# A nanobody against a CARD domain-containing protein

The target is a CARD domain-containing protein from Protacanthopterygii, possibly just one domain of it.

Target sequence: IHHLLGQKNNRVEFVDRHRSALIQTVTMVMPIADDLLQRGMMQGEKYAIIHAARTSQDQMRELYKILNNGEVKSAFYKILQDKERFLVQDLGGSIHTGARAHTHTPSNAE

Starting nanobody (VHH): DVQLVESGGGLVQAGGSLRLSCAASGFTSDPFLMYWGRQAPGKGREWVSGIVIDRGLIAYASSVKGRFTISRDNAKNTLYLQMNNLKPEDTALYYCVKETYVYSGGGRYYEPYDYWGQGTQVTVSS

Co-folded model of the target and the binder:
Amino acid sequence: IHHLLGQKNNRVEFVDRHRSALIQTVTMVMPIADDLLQRGMMQGEKYAIIHAARTSQDQMRELYKILNNGEVKSAFYKILQDKERFLVQDLGGSIHTGARAHTHTPSNAE
Amino acid sequence: DVQLVESGGGLVQAGGSLRLSCAASGFTSDPFLMYWGRQAPGKGREWVSGIVIDRGLIAYASSVKGRFTISRDNAKNTLYLQMNNLKPEDTALYYCVKETYVYSGGGRYYEPYDYWGQGTQVTVSS
């Protein structure tokens, strides 16, 4: 259980730390909103506002307004891992090769 | 030009059941979302359950999941809420909402446009 709590804190921290990058880069926002709605973590009126926004950036800005506690932020992270796996890896990933060759810079070494 | 009229509320003992209806008239475009909300005395609004029409999704608030069932009769333009195993905590004014869009910017944008019913009172006695 201690391990699970540590993972949750890391997920919340990721969501807070990368707010600007996620707003600018996540384009498929409605699948994320669908999942949050299905989990009971998003109200219908908020879903409608997100659905109506003109750009993915505005959709993400509206979505971030409902990420108001650790449980919702953790769920959002899990959904990102499922639907935006490579973006999550690029933002949170560093590859340690024994020589500590990489940092938190987004990876272009596909 | 839109009316939503809720019905089916009333007084019921804990453990009982009620079926709410929301009859919709005057709509010129299909909804994308219809839902039930509720407001208990002295409290804020609480979203209860909704149907996302264009995605075929049904969702429930955790407080009512397993006890309430939402449905829609497209032919009658009516939204239903079957409420089972009612608890005193379910006491509230229940209202339906239809979310739709109007085109703006010369037809290039959707803008949300909400229609609200007056509500129907549900009172659950212990």
């Amino acid at each position: 259980i201690h391990h699970l709590l540590g993972q949750k804190n890391n997920r919340v921290e990721f969501v807070d730390r990368h707010r600007s990058a996620l707003i600018q880069t996540v384009t498929m926002v409605m699948p994320i909103a669908d999942d949050l709605l299905q989990r009971g973590m998003m109200q219908g009126e908020k879903y409608a506002i997100i659905h109506a926004a003109r750009t993915s950036q505005d959709q993400m800005r509206e979505l971030y307004k409902i990420l108001n506690n650790g449980e919702v932020k953790s769920a959002f992270y899990k959904i990102l891992q499922d639907k935006e796996r490579f973006l999550v890896q690029d933002l949170g990933g560093s590859i340690h090769t024994g020589a500590r060759a990489h940092t938190h810079t987004p990876s272009n070494a596909e | 030009d839109v009316q939503l009229v809720e019905s089916g509320g009333g007084l019921v003992q804990a453990g009982g059941s009620l079926r709410l209806s929301c009859a919709a008239s005057g709509f010129t475009s299909d909804p994308f979302l219809m839902y039930w909300g509720r407001q208990a005395p002295g409290k804020g609004r609480e979203w209860v359950s909704g149907i996302v029409i264009d995605r075929g999704l049904i969702a429930y608030a955790s407080s009512v999941k397993g006890r309430f069932t939402i449905s829609r009769d497209n032919a009658k333009n009516t939204l239903y809420l079957q409420m089972n195993n009612l608890k005193p905590e379910d006491t509230a004014l229940y209202y339906c909402v239809k979310e739709t869009y109007v085109y703006s910017g010369g037809g290039r944008y959707y803008e949300p446009y909400d229609y609200w019913g007056q509500g129907t009172q549900v009172t659950v006695s212990s």

Numbering runs sequentially along each chain, without an antibody scheme. All structures and binding outcomes here are computed, not measured.

The starting design sits on a mostly helical face. Its CDR1 lies against target G44, A48 and H51, while CDR2 covers target M30, D34, L37 and Y47 and hydrogen-bonds to H51. CDR3 reaches target A48, H51, A52 and R54, and framework W47 rests on target L37 and G44. Each round makes replacements in the current lead, the best design so far.

## Round 1: F32A

Binder F32 rests on target A48 and H51. Entry for F32A: predicted binding deteriorates relative to the starting design, which remains the lead. The variant has no reliable pose. Alanine probably leaves a gap where the ring covered those residues.

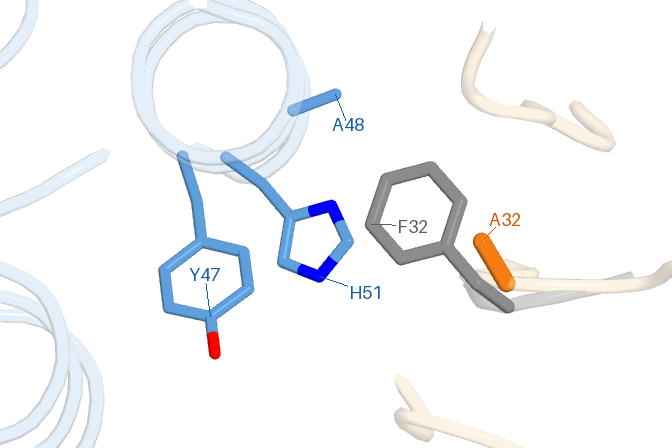
F32A overlaid on the earlier pose near target Y47, A48 and H51, with the old side chain gray, the new one orange and target residues blue. Here and below, any dashes link polar atoms that lie close in one sampled model; a bond that most other predictions lack is treated as absent in the text.

## Round 2: L57R and E99R

Binder L57 lies against target D34, and binder E99 against target A48. The variant is predicted to bind less strongly than the current lead and is set aside. Its placement is uncertain. Arginine might seem a natural partner for target D34, but long, charged side chains may fit poorly at one or both sites.

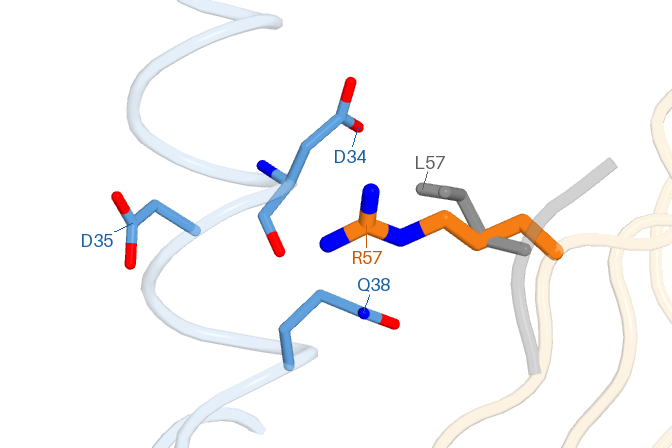
L57R overlaid on the earlier pose, with target D34, D35 and Q38.

## Round 3: I58K and Y101L

Binder I58 grazes target Q38, while binder Y101 hydrogen-bonds to target H51 and packs against H51 and A52. With I58K and Y101L, the complex is expected to form less readily, so the lead stands. No dependable pose emerges. Leucine lacks tyrosine's ring and hydroxyl, a plausible cost, though the lysine may contribute.

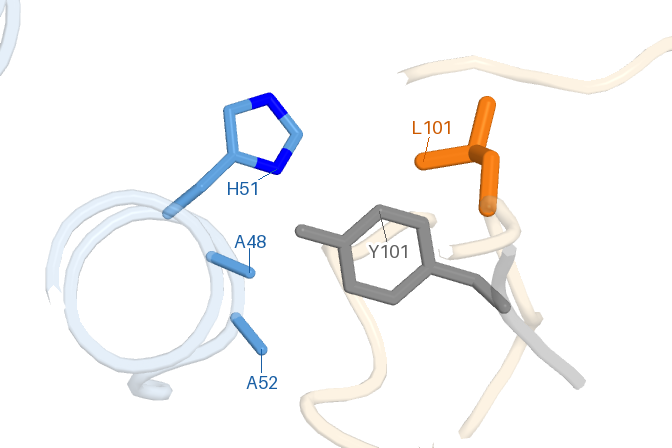
Y101L overlaid on the earlier pose, with target A48, H51 and A52.

## Round 4: L33V and E111D

Binder L33 sits on target G44, and binder E111 has no persistent contact. The L33V/E111D variant is a drop, predicted to bind worse. Its position is unresolved. Both replacements shorten a side chain, and valine may fall short of the helix surface that glycine leaves exposed.

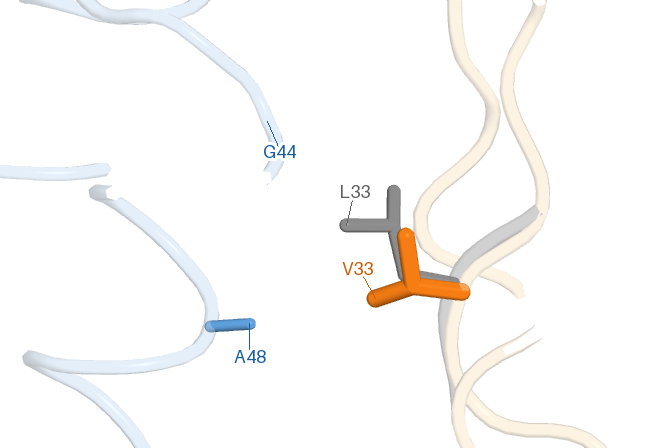
L33V overlaid on the earlier pose, with target G44 and A48.

## Round 5: M34E and Y110R

Binder M34 makes no lasting contact, and binder Y110 only brushes target A52. Entry for M34E with Y110R: predicted binding improves, and both enter the lead. Binder R110 hydrogen-bonds to the backbone of target A52, while binder E34 stays off the target. The new bond is a plausible reason, but an indirect effect of the glutamate cannot be excluded.

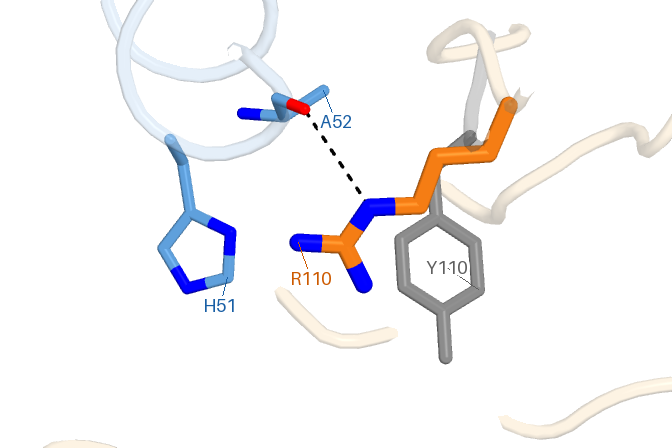
Y110R with target H51 and A52, the old binder overlaid on the new pose.

## Round 6: V52T and A59G

Binder V52 packs against target Y47, and binder A59 against target L37. Modelled binding is weaker than the current lead's, and neither replacement is kept. Binder T52 still meets target Y47, but binder G59 only skims target L37 and Q38. Binder L33 gains contact with target Y47, while binder W47 loses target G44. Adding a hydroxyl and giving up methyl groups probably makes a poorer cover for this hydrophobic patch.

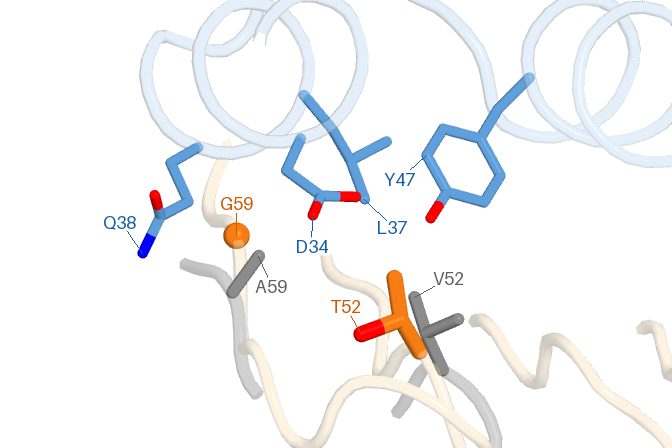
V52T and A59G with target D34, L37, Q38 and Y47.

## Round 7: V52I and L57H

Binder V52 and L57 contact target Y47 and D34, respectively. With V52I and L57H, the complex is predicted to form far less readily, leaving the lead unchanged. The variant cannot be placed with confidence. Isoleucine's extra carbon or histidine's polar ring may disturb a close fit.

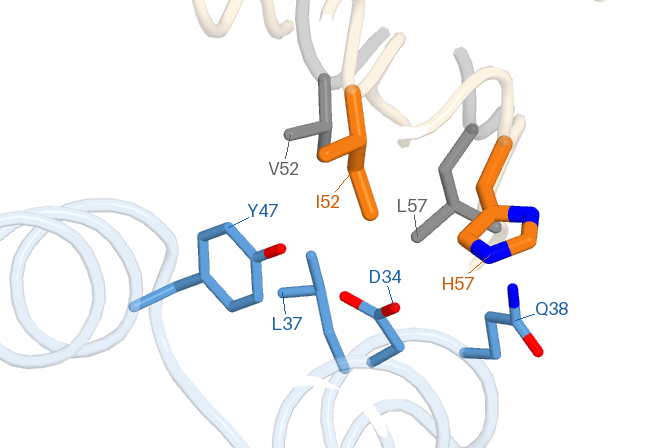
V52I and L57H with target D34, L37, Q38 and Y47.

## Round 8: V52D and Y101K

Binder V52 touches target Y47, and binder Y101 engages target H51 and A52. The V52D/Y101K variant is discarded, with far worse predicted binding. No trustworthy pose results. Both replacements put charge at packed sites, where shedding water is likely costly, and the aspartate could also repel target D34.

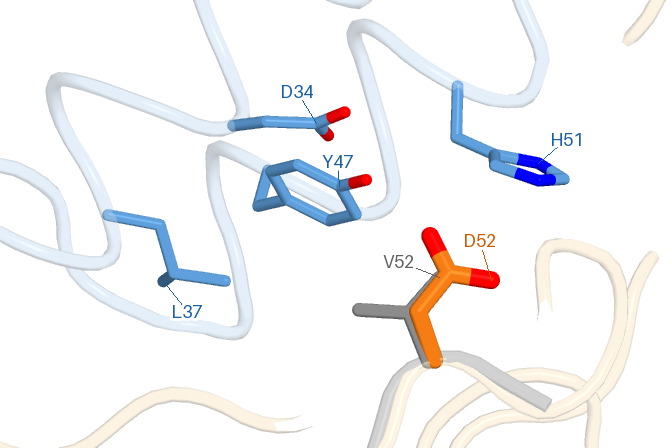
V52D overlaid on the earlier pose, with target D34, L37, Y47 and H51.

## Round 9: L57W

Binder L57, against target D34, is now replaced alone. Entry for L57W: predicted binding deteriorates sharply, and leucine stays. The pose is uncertain. Tryptophan is largely hydrophobic too, so its bulk and rigid shape are the likelier problem.

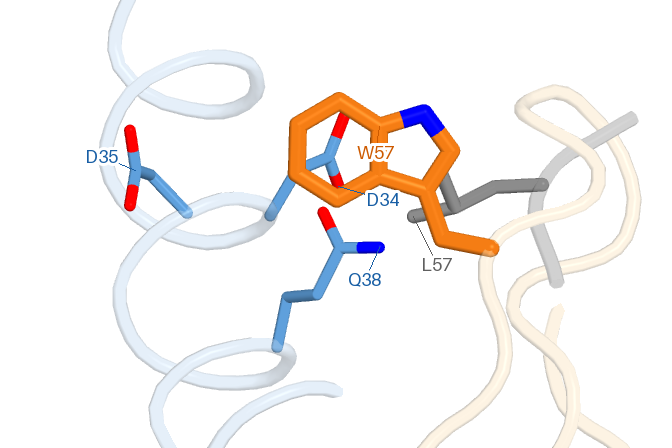
L57W with target D34, D35 and Q38.

## Round 10: R55K and L57R

Binder R55 packs against target M30 and D34 and forms a salt bridge with D34, which binder L57 also touches. The variant is predicted to bind much less strongly than the current lead and goes no further. It finds no convincing placement. Lysine keeps the charge but loses arginine's flat, hydrogen-bonding head, and arginine at binder position 57 may again be a poor fit.

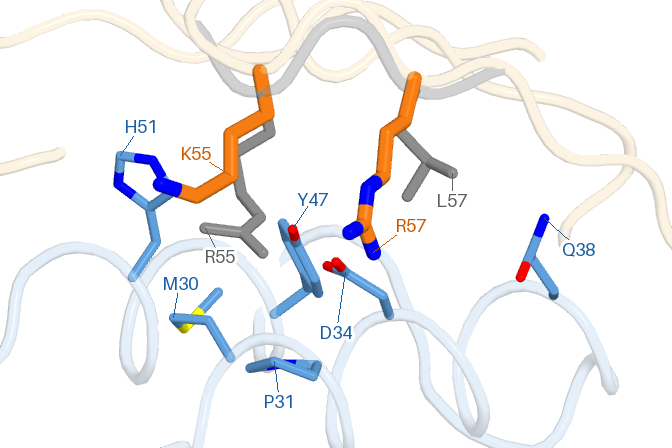
R55K and L57R overlaid on the earlier pose, with target M30, P31, D34, Q38, Y47 and H51.

## Round 11: G107N

Binder G107, in CDR3, has no regular contact with the target. With G107N, the complex is expected to form less readily, so glycine is retained. The pose is unreliable, and contacts do not explain the result. The loop may need a backbone shape that glycine adopts more easily.

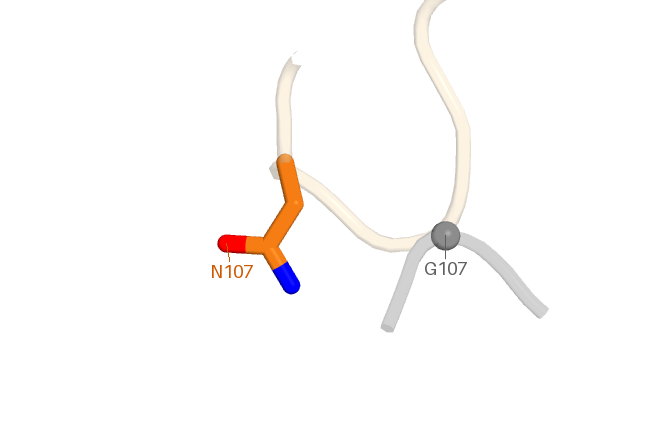
G107N overlaid on the earlier pose, with no target residue near enough to draw.

## Round 12: L57I and E99F

Binder L57 rests on target D34, and binder E99 on target A48. The L57I/E99F variant is a keeper, predicted to bind far better, and becomes the current lead. Binder I57 packs against target D34 and Q38, and binder F99 against target E45 and A48. Isoleucine seems to extend the contact without adding bulk. Phenylalanine offers a broad nonpolar surface and removes a negative charge near target E45. Either or both could account for the gain.

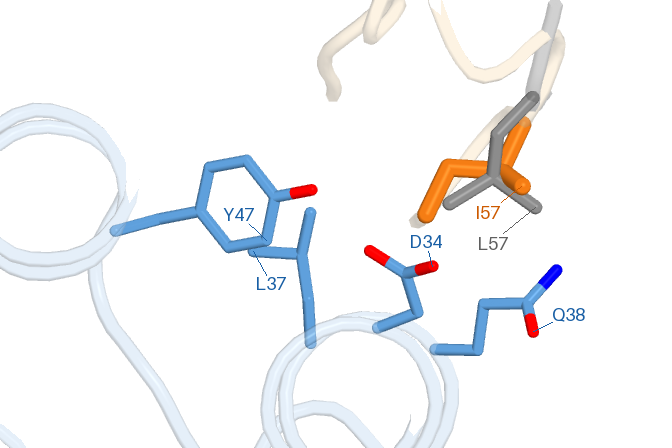
L57I with target D34, L37, Q38 and Y47.

## Round 13: F32D and Y35E

Binder F32 covers target A48 and H51, while binder Y35 lightly touches target G44 and E45. Entry for F32D with Y35E: predicted binding deteriorates greatly, and the lead holds. No clear pose is found. Losing the rings probably costs packing, and the added acids may be repelled by target E45.

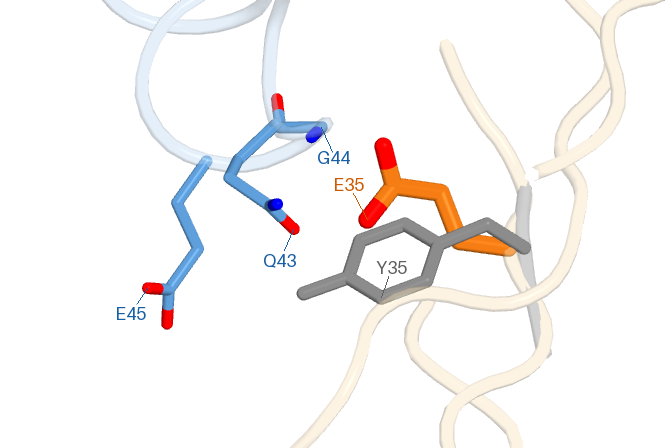
Y35E overlaid on the earlier pose, with target Q43, G44 and E45.

## Round 14: V102P

Binder V102, in CDR3, makes no sustained contact. The V102P variant is predicted to bind more strongly than the current lead and replaces it. The proline also stays off the target, but hydrogen bonds appear elsewhere: from the backbone of binder I58 to target Q38, from that of binder G105 to target R54, and between the backbones of binder R108 and target R54. Proline restricts backbone rotation, so it may hold CDR3 in a shape that suits the target's loop.

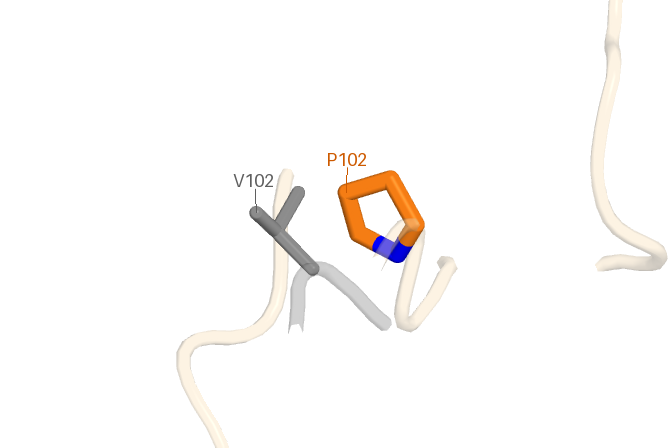
V102P, the old binder overlaid on the new pose, with no target residue near enough to draw.

## Round 15: Y35H and R55E

Binder Y35 now packs against target G44, and binder R55 contacts target M30 and pairs with D34. With Y35H and R55E, the complex is predicted to form much less readily, and both are rejected. The binder's placement is doubtful. Charge reversal probably turns a salt bridge into repulsion, and the smaller histidine may cover target G44 less well.

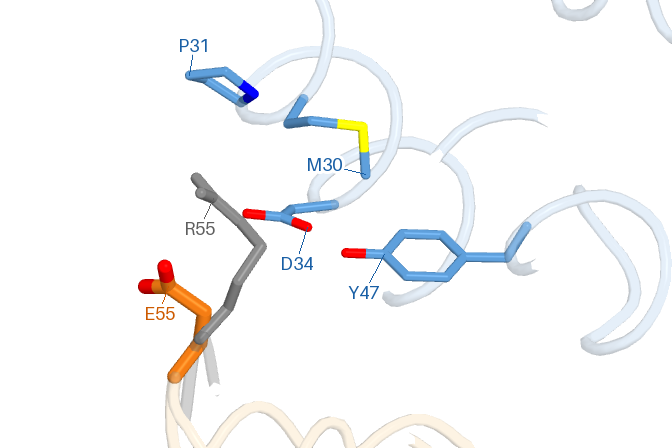
R55E overlaid on the earlier pose, with target M30, P31, D34 and Y47.

## Round 16: R55K and R108P

Binder R55 contacts target M30 and D34. Binder R108 makes a backbone hydrogen bond with target R54 and a salt bridge with target D58, though it lies near the like-charged target R61. The R55K/R108P variant is dropped, as predicted binding is far worse.

Binder K55 keeps the salt bridge to target D34 but loses the packing, and binder P108 merely grazes target R54. Binder D54 loses target H51 and binder I58 loses its bond to target Q38, although binder L33 gains target Y47. Proline has neither a charge nor a backbone NH, so both replacements plausibly contribute.

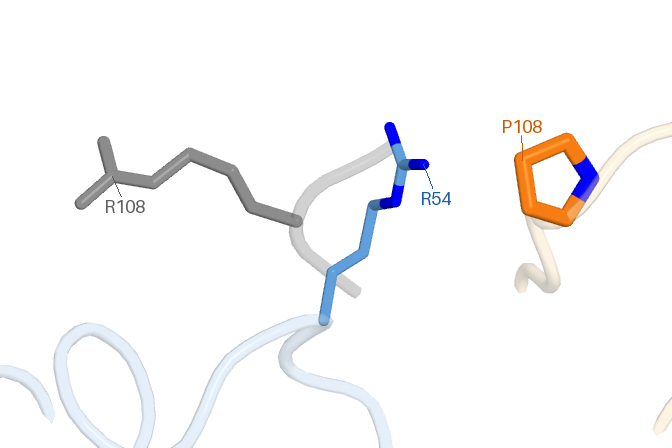
R108P with target R54, the old binder overlaid on the new pose.

## Round 17: I58F and Y101I

The backbone of binder I58 hydrogen-bonds to target Q38. Binder Y101 packs against target H51 and A52, hydrogen-bonding to their backbones and to the histidine side chain. Entry for I58F with Y101I: predicted binding deteriorates steeply, and neither is carried forward.

Binder F58 hardly reaches target Q38, and binder I101 keeps only the packing on target A52. The backbone of binder G106 gains a bond to target R54, but binder A59 loses its packing on target Q38, binder Y109 its packing on target A52, and binder R110 a hydrogen bond to target H51. Tyrosine may help organize this region, though it is never replaced alone.

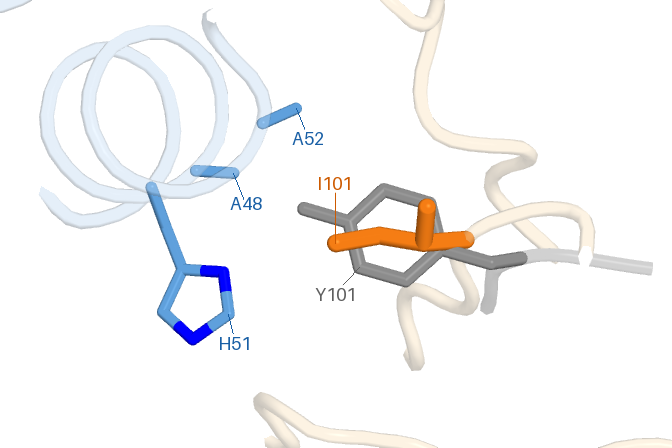
Y101I with target A48, H51 and A52.

## The final design

The best design is the round 14 variant, carrying M34E, L57I, E99F, V102P and Y110R. It is predicted to bind far better than the start, with a confidently modelled interface.

Final sequence: DVQLVESGGGLVQAGGSLRLSCAASGFTSDPFLEYWGRQAPGKGREWVSGIVIDRGIIAYASSVKGRFTISRDNAKNTLYLQMNNLKPEDTALYYCVKFTYPYSGGGRYREPYDYWGQGTQVTVSS

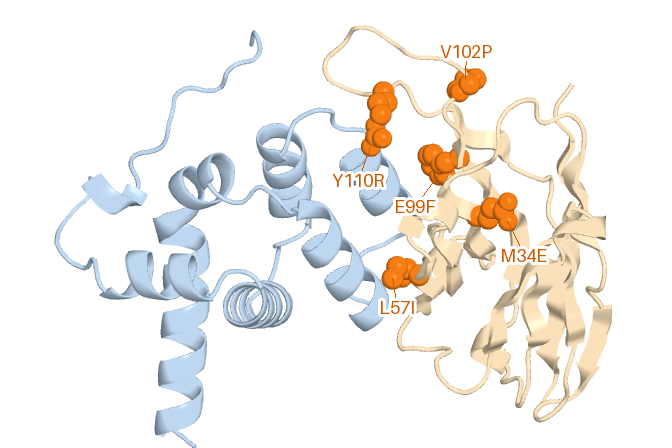
The final complex, with the target pale blue, the binder pale orange and side chains that differ from the start as orange spheres.

## What this target wants

The predictions favor nonpolar cover over target G44 and A48, supplied by binder F32, L33, Y35, W47 and F99. Around target D34, L37, Q38 and Y47, they favor compact aliphatic residues: binder V52, I57 and A59.

Polar contacts surround this packing. Binder R55 both packs against and pairs with target D34, while binder D54, Y101 and R110 hydrogen-bond to target H51. The CDR3 backbone meets target R54, binder R108 pairs with target D58, and binder Y109 bonds to target E62. Proline at binder position 102 and glycine at 107 are favored, probably for loop shape.

The predictions argue against shrinking binder F32 or placing tryptophan at binder position 57. Less directly, since these replacements come in pairs, they disfavor losing binder R55, Y101 or R108, altering binder V52, and adding charge to the packed center.